The starting design is a nanobody that lays its three CDR loops and part of its framework across helices and strands of a Streptomyces nucleotide-binding protein (annotated as truncated by insertion of ISSav4C). Every structure and binding outcome here comes from calculation, not experiment.

Target sequence, possibly a single domain: MLKEIATRFRTREVRSGQVLFEAGQPVTEAYVIAHGRFTRYTAGKYGEEETIGVVTDGDQMGDEAIGQSDPLWLSSVRAETAGVVLVLPWDVVTEFTERVPSLAAHLVGLR

Starting nanobody: EVQLVESGGGLVQAGGSLRLSCVASGIDDGLLLKAWYRQPPGNERDWVATIDTEEIVYADSVKGRFTVSRDNAKNTLYLQMNSLEPEDTATYYCWDILRDIWGQGTLVTVSS

Backbone model:
Amino acid sequence: MLKEIATRFRTREVRSGQVLFEAGQPVTEAYVIAHGRFTRYTAGKYGEEETIGVVTDGDQMGDEAIGQSDPLWLSSVRAETAGVVLVLPWDVVTEFTERVPSLAAHLVGLR
Amino acid sequence: EVQLVESGGGLVQAGGSLRLSCVASGIDDGLLLKAWYRQPPGNERDWVATIDTEEIVYADSVKGRFTVSRDNAKNTLYLQMNSLEPEDTATYYCWDILRDIWGQGTLVTVSS
């Protein structure tokens, strides 16, 4: 099972300052951080950037959208350092979560 | 049981070479989504390389000197380290990214 899904990931290098995704954009892929430091943020009441948290090596993003129809990102993420993310296309996420409910729980439950 | 076991570390002179091994037991994923890290004495772990299906990505500090390869028949990931420098002295670890499993590490000491 993990062998099959492991072959579907792609590596993507990111640059410092690169925005991975912005709130309101369609969720078209999920991410696992292989290396790097990233800020999760959203717009504040007056349009200023409001930091929600930091994500780093081993953290996942996009799992929160599993099971939603046409999901949108609820927050934005920007690389603070150069790094590497592992990318799983959303149709692959959907395929595996339908076939293997325990994998969906694993992806959602990863801390 | 799922394990990663590193070996091949040792003492080497600056300019020398070593090949490290990481044997994956109980893991059958083609040795994908693995990484090499190193921890210099008294410092945090530093990223060395990330391995997936199509690409191996290296930290800038090791590009051109270190090469990752795989032997799927032996379920073993290799790190070939050439042109070693004293700053390469560290305990080297392999990491299974999805399982969040680390090996125990193998010590490399590069003397000047």

Residues are numbered sequentially along each chain, not by an antibody scheme. In CDR1, Leu33 rests on target Ala6, Phe9 and Leu86. In CDR2, Asp52 hydrogen-bonds to target Thr11. Framework Tyr37 and Trp47 reach the area around target Ala34 and His35, while CDR3 stretches from target Gly58 to Leu2. Each mutant is built on and compared with the parent, the best design so far.

What does L98V, in CDR3, do?

Prediction: The mutant is disfavored by the calculation. Leu98 lies against target Phe9, whereas the valine version cannot be placed reliably. The shorter side chain may fail to reach the ring.

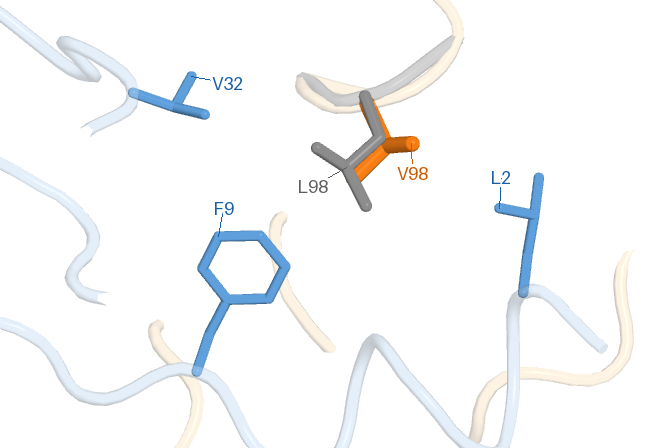
L98V overlaid on the parent's pose near target Leu2, Phe9 and Val32, with the old side chain gray, the new one orange and target residues blue. These views use one predicted model apiece and draw its polar contacts as dashes; some don't hold up in repeat predictions, and the text doesn't count them.

How does T53S/D100Q, spanning CDR2 and CDR3, fare?

Prediction: Predicted binding is improved, and this becomes the parent. Ser53 hydrogen-bonds to target Arg10, where Thr53 bonded to the backbone of target Thr7. Asp100 had no stable partner, but Gln100 touches target Gly58 and bonds to its backbone. A neutral amide may also sit more comfortably near target Asp57, though either mutation could account for the gain.

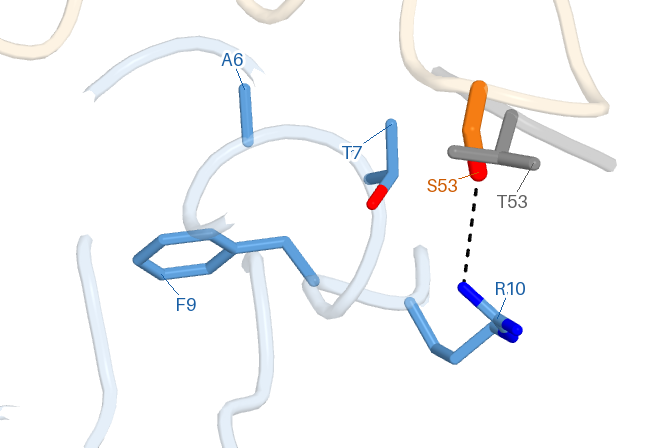
T53S beside target Ala6, Thr7, Phe9 and Arg10.

What follows from D29K/L33F, both in CDR1?

Prediction: This mutant is far less likely to bind, by the model. Asp29 only grazed the target's first helix, while Leu33 nestled against target Ala6, Phe9 and Leu86. No dependable pose emerges for the mutant. The ring may crowd that patch, but the charge reversal could also contribute.

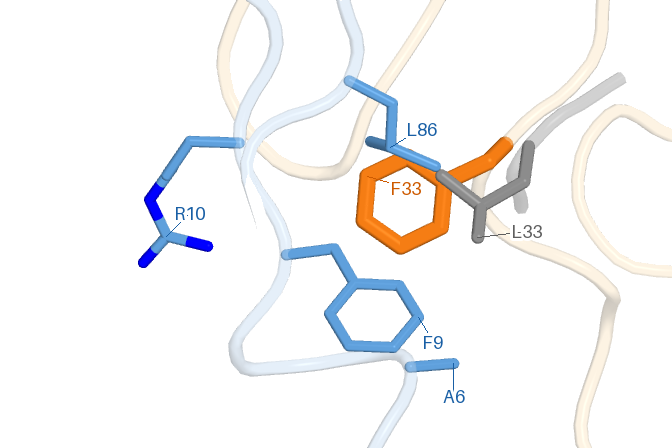
L33F with target Ala6, Phe9, Arg10 and Leu86.

And L33N/V57M, in CDR1 and CDR2?

Prediction: The pair is computed to be strongly unfavorable. Asn33 keeps target Phe9 and bonds to the backbone of target Ala6, but loses target Leu86. Met57 keeps target Glu13 but loses Val84, and binder Thr50 leaves target Ala34. One new hydrogen bond apparently cannot repay the lost nonpolar contact.

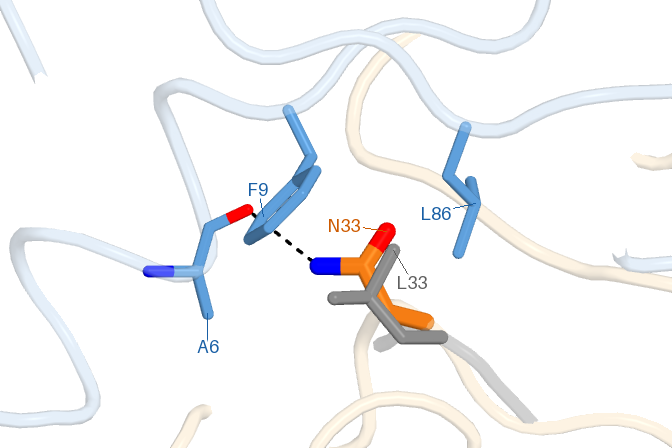
L33N among target Ala6, Phe9 and Leu86.

What comes of D29S/L32W in CDR1?

Prediction: Predicted binding is essentially unchanged, so the parent stays. Trp32 lies on target Lys3 and Thr7 instead of Ala6 and Thr7, Ser29 remains marginal, and binder Asp28 picks up target Leu2. This face of the helix seems to have room for a large ring.

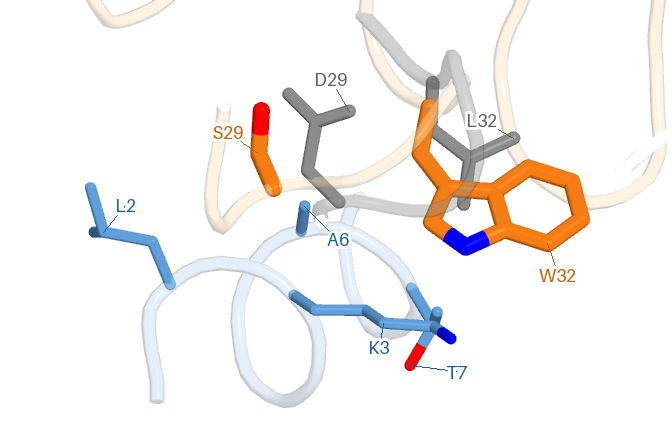
L32W and D29S along target Leu2, Lys3, Ala6 and Thr7.

What happens with L33M/D52Y, in CDR1 and CDR2?

Prediction: The mutant is predicted to bind much worse. Met33 keeps leucine's partners, while Tyr52 trades aspartate's hydrogen bonds to target Thr11 for packing on Thr11 and Leu86. Binder Glu55 now bonds to that threonine, but binder Trp47, Val57 and Gln100 each lose some contact, suggesting a wider shift.

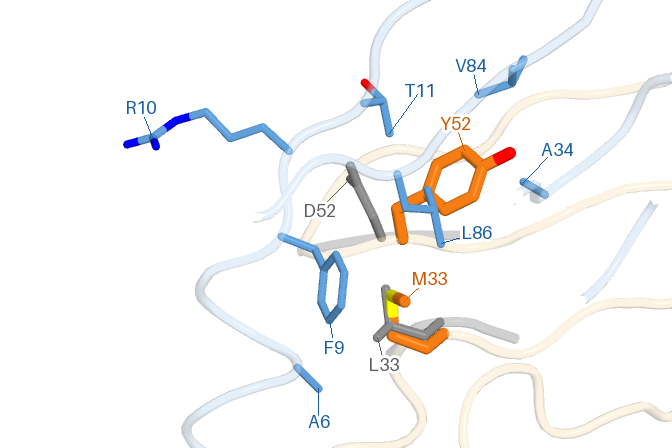
D52Y and L33M with surrounding target residues, including Phe9, Thr11 and Leu86.

Where does L32N/D52I, in the same two loops, lead?

Prediction: The calculation finds it about neutral, and the parent is kept. Asn32 holds on to target Ala6 but not Thr7. Ile52 gives up the hydrogen bonds to target Thr11 and instead rests on target Phe9, Thr11 and Leu86, while binder Glu55 bonds to the threonine. The added nonpolar contact and the substitute bond may together offset what is lost.

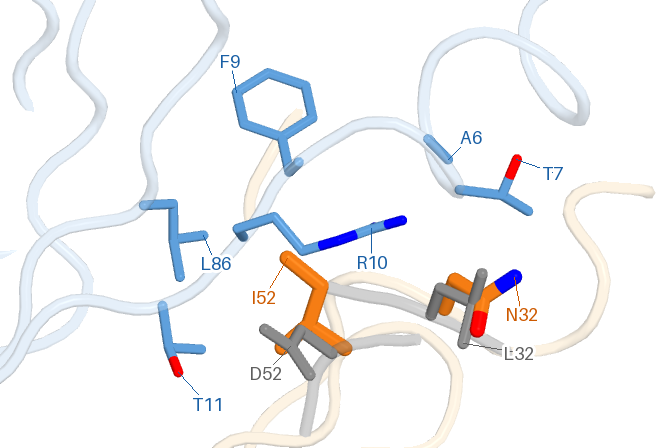
D52I and L32N near target Ala6, Thr7, Phe9, Thr11 and Leu86.

What about D52Y alone?

Prediction: Predicted binding is reduced. Tyr52 bonds to target Thr11 and touches Thr11 and Leu86, but aspartate's backbone bond is gone. Binder Trp47, Thr50 and Val57 lose target Val84, Ala34 and Glu13, respectively, as if the ring props the surfaces apart. The steeper drop for L33M/D52Y suggests that methionine adds a cost, at least alongside this tyrosine.

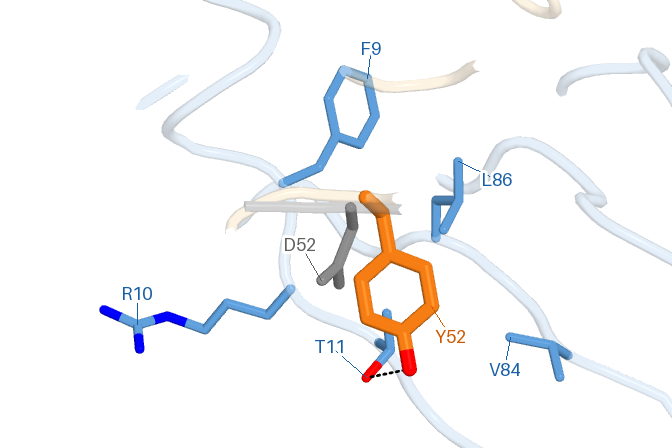
D52Y facing target Phe9, Arg10, Thr11, Val84 and Leu86.

How does the design respond to L31I in CDR1?

Prediction: It is predicted to bind better, and Ile31 is carried forward. Neither leucine nor isoleucine makes lasting contact with the target here, so direct contacts do not explain the gain. Binder Asp52 adds packing against target Thr11, which may reflect a subtle change in how the loops sit.

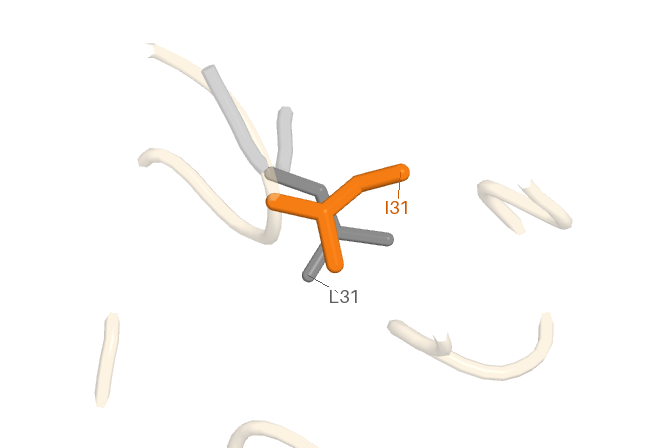
L31I, with no target residue near enough to be drawn.

What is the effect of E54D in CDR2?

Prediction: The mutant is about as likely to bind as the parent, by the model, and is not kept. Glu54 only brushes target Arg10, whereas the shorter Asp54 forms a salt bridge with it. Binder Val57 meanwhile slips off target Thr11. Charged groups must shed water to pair up, which may be why the bridge brings no net benefit.

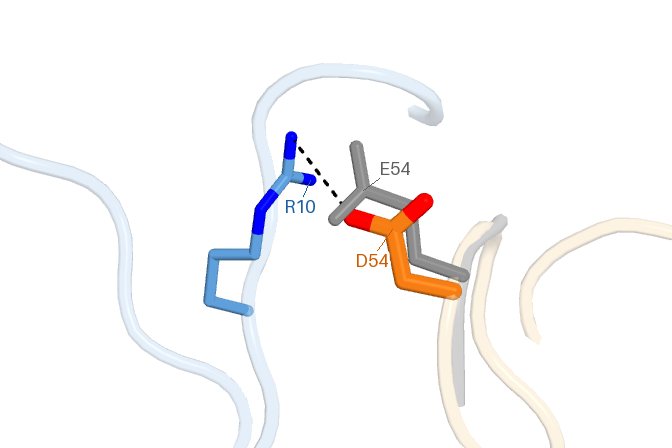
E54D next to target Arg10.

How does L32I/D52S, across CDR1 and CDR2, compare?

Prediction: The pair is favored by the calculation and joins the parent. Ile32 touches target Ala6 and Thr7, where Leu32 now reached only Ala6. Ser52 bonds to the side chain of target Thr11, replacing aspartate's backbone bond and packing, and binder Glu55 settles against that threonine. Removing a charge beside binder Glu54 and Glu55 might ease repulsion within the loop, but the two mutations' shares cannot be separated.

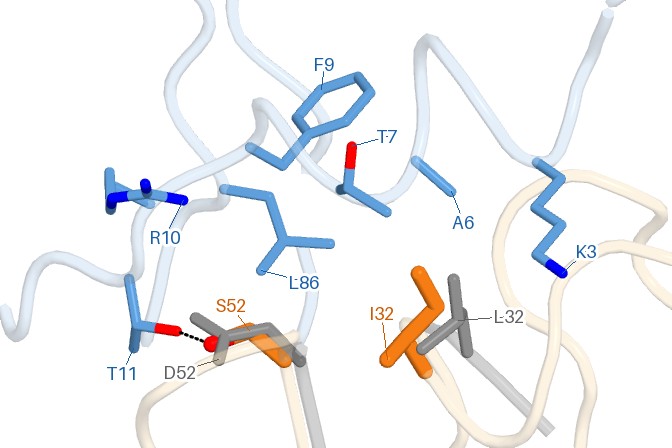
L32I and D52S with target residues including Ala6, Thr7, Thr11 and Leu86.

What does S52A/V57S, both in CDR2, bring?

Prediction: Computed binding stays about level, so the parent stands. Ala52 cannot make serine's hydrogen bond and merely skims target Thr11 and Leu86. Ser57 keeps target Val84 but loses Glu13. Binder Ile32 gains target Lys3, while binder Trp95 and Gln100 give up some packing. The hydrogen bond from position 52 thus appears dispensable in this setting.

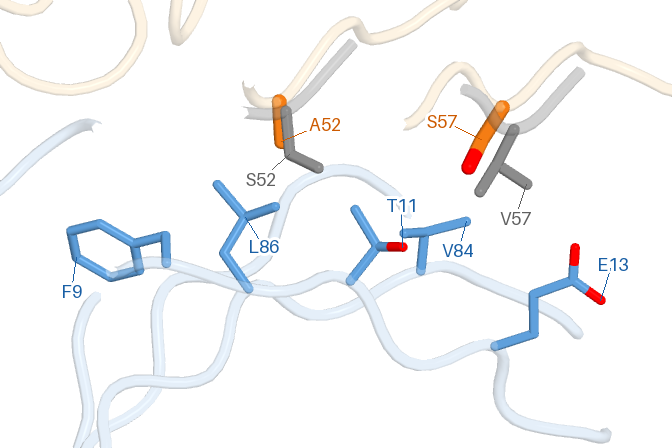
V57S and S52A near target Phe9, Thr11, Glu13, Val84 and Leu86.

And I32S/T50S, in CDR1 and CDR2?

Prediction: Predicted binding is sharply reduced. Ile32 lay on target Ala6 and Thr7, and Thr50 on target Ala34, but the serines hardly reach their respective alanines. Trimming both side chains probably leaves gaps over these small target residues, although it is unclear which loss matters more.

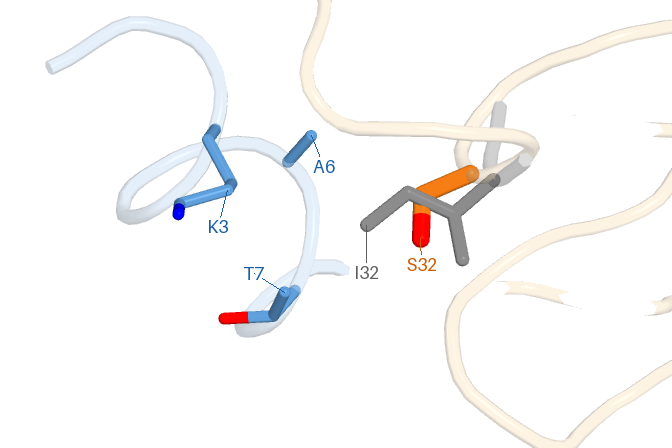
I32S beside target Lys3, Ala6 and Thr7.

What happens when CDR3 takes L98H?

Prediction: The calculation strongly disfavors it. In the parent, Leu98 covers target Ala6 and Phe9, but His98 leaves both and touches target Leu2 instead. Taken with L98V, this suggests that the site needs both the reach and the nonpolar surface of leucine.

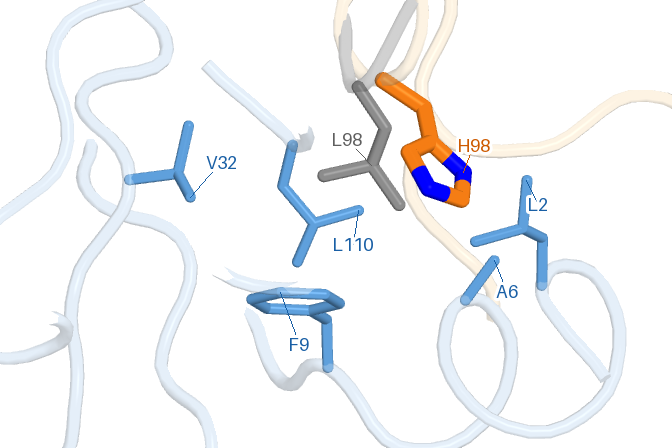
L98H among target Leu2, Ala6, Phe9, Val32 and Leu110.

How does I32T/E54D, in CDR1 and CDR2, turn out?

Prediction: The combination is computed to be favorable and becomes the parent. Thr32 keeps target Ala6 while letting go of Thr7. Glu54 had no regular partner, but Asp54 lies against target Arg10 and bonds to both backbone and side chain of target Thr11. The gain comes despite binder Glu55 nearing the like-charged target Glu13. E54D alone was neutral in an earlier parent, so its value may depend on Ser52 having freed the backbone of Thr11, or Thr32 may be responsible.

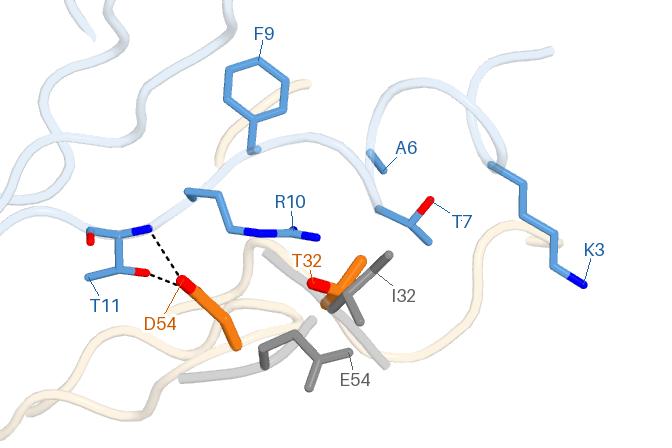
I32T and E54D along target Lys3, Ala6, Thr7, Phe9, Arg10 and Thr11.

What results from D29Y/S52D, again in CDR1 and CDR2?

Prediction: By the model, this mutant is less likely to bind. Tyr29 spreads over target Leu2, Lys3 and Ala6, where Asp29 met only Lys3, and Asp52 adds packing and a backbone bond at target Thr11. Yet binder Thr32 and Thr50 lose target Ala6 and Ala34, and binder Asp54 exchanges packing on target Arg10 for a salt bridge. The new contacts may displace more useful ones, or the two aspartates may repel each other.

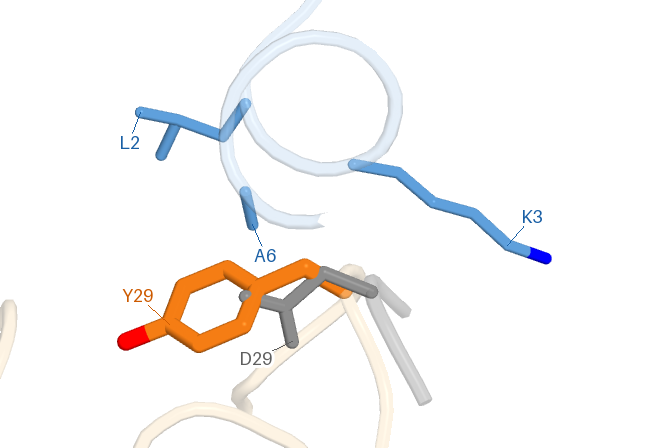
D29Y beside target Leu2, Lys3 and Ala6.

What about S52L/Q100F, in CDR2 and CDR3?

Prediction: It is predicted to bind far worse. Leu52 swaps serine's hydrogen bond for contact with target Phe9, Arg10, Thr11 and Leu86. Phe100 abandons target Gly58, and the backbone bond there, for target Leu110. Binder Tyr37 loses its bond to target Asp57, and binder Thr32 and Leu33 lose target Ala6 and Leu86. Since isoleucine was tolerated at 52 in an earlier parent, nonpolar character there is unlikely to be the whole cause; leucine's shape or the loss of Gln100 may unsettle the interface.

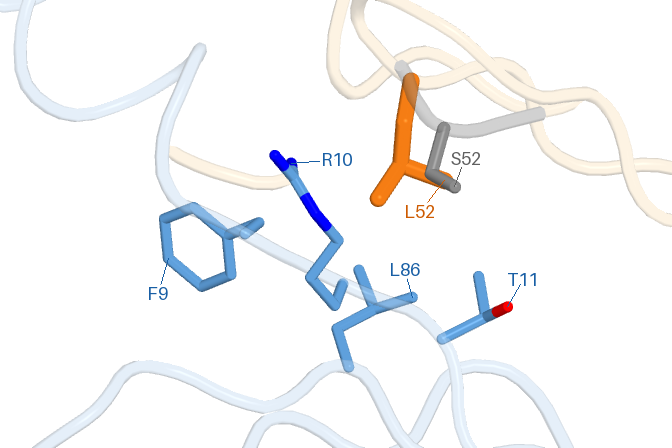
S52L with target Phe9, Arg10, Thr11 and Leu86.

The best design overall is the I32T/E54D mutant, which differs from the start by L31I/L32T/D52S/T53S/E54D/D100Q. It is predicted to bind far better than the starting nanobody, and its interface is modelled with confidence.

Final nanobody: EVQLVESGGGLVQAGGSLRLSCVASGIDDGITLKAWYRQPPGNERDWVATISSDEIVYADSVKGRFTVSRDNAKNTLYLQMNSLEPEDTATYYCWDILRQIWGQGTLVTVSS

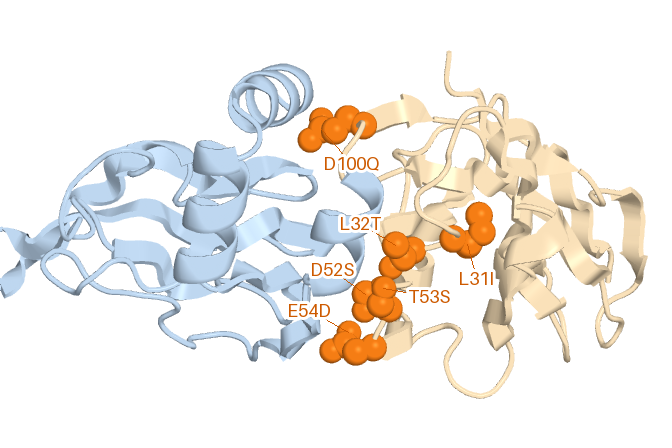
The whole final complex, with the target pale blue, the binder pale orange and the side chains that differ from the start as orange spheres.

Against this target, the predictions favor a closely fitted aliphatic core, with binder Leu33, Ile97 and Leu98 covering target Ala6, Phe9 and Leu86. Every mutant that replaces either leucine is disfavored. Binder Tyr37, Trp47 and Trp95 extend the interface over target Ala34, His35, Asp57, Gly58 and Val84, though they, like Ile97, are untested by mutation.

Around that core, the calculation prefers polar side chains that can hydrogen-bond: Ser52 and Asp54 at target Thr11, and Gln100 at the backbone of target Gly58, each adopted alongside another mutation. It also favors isoleucine at binder position 31, away from direct contact. Position 32 accepts varied side chains that still rest on the helix, and Thr50 is best left against target Ala34. The predictions argue against tyrosine at 52, against shrinking 32 and 50 to serine together, and against bulky replacements that gain contacts of their own while costing their neighbors theirs.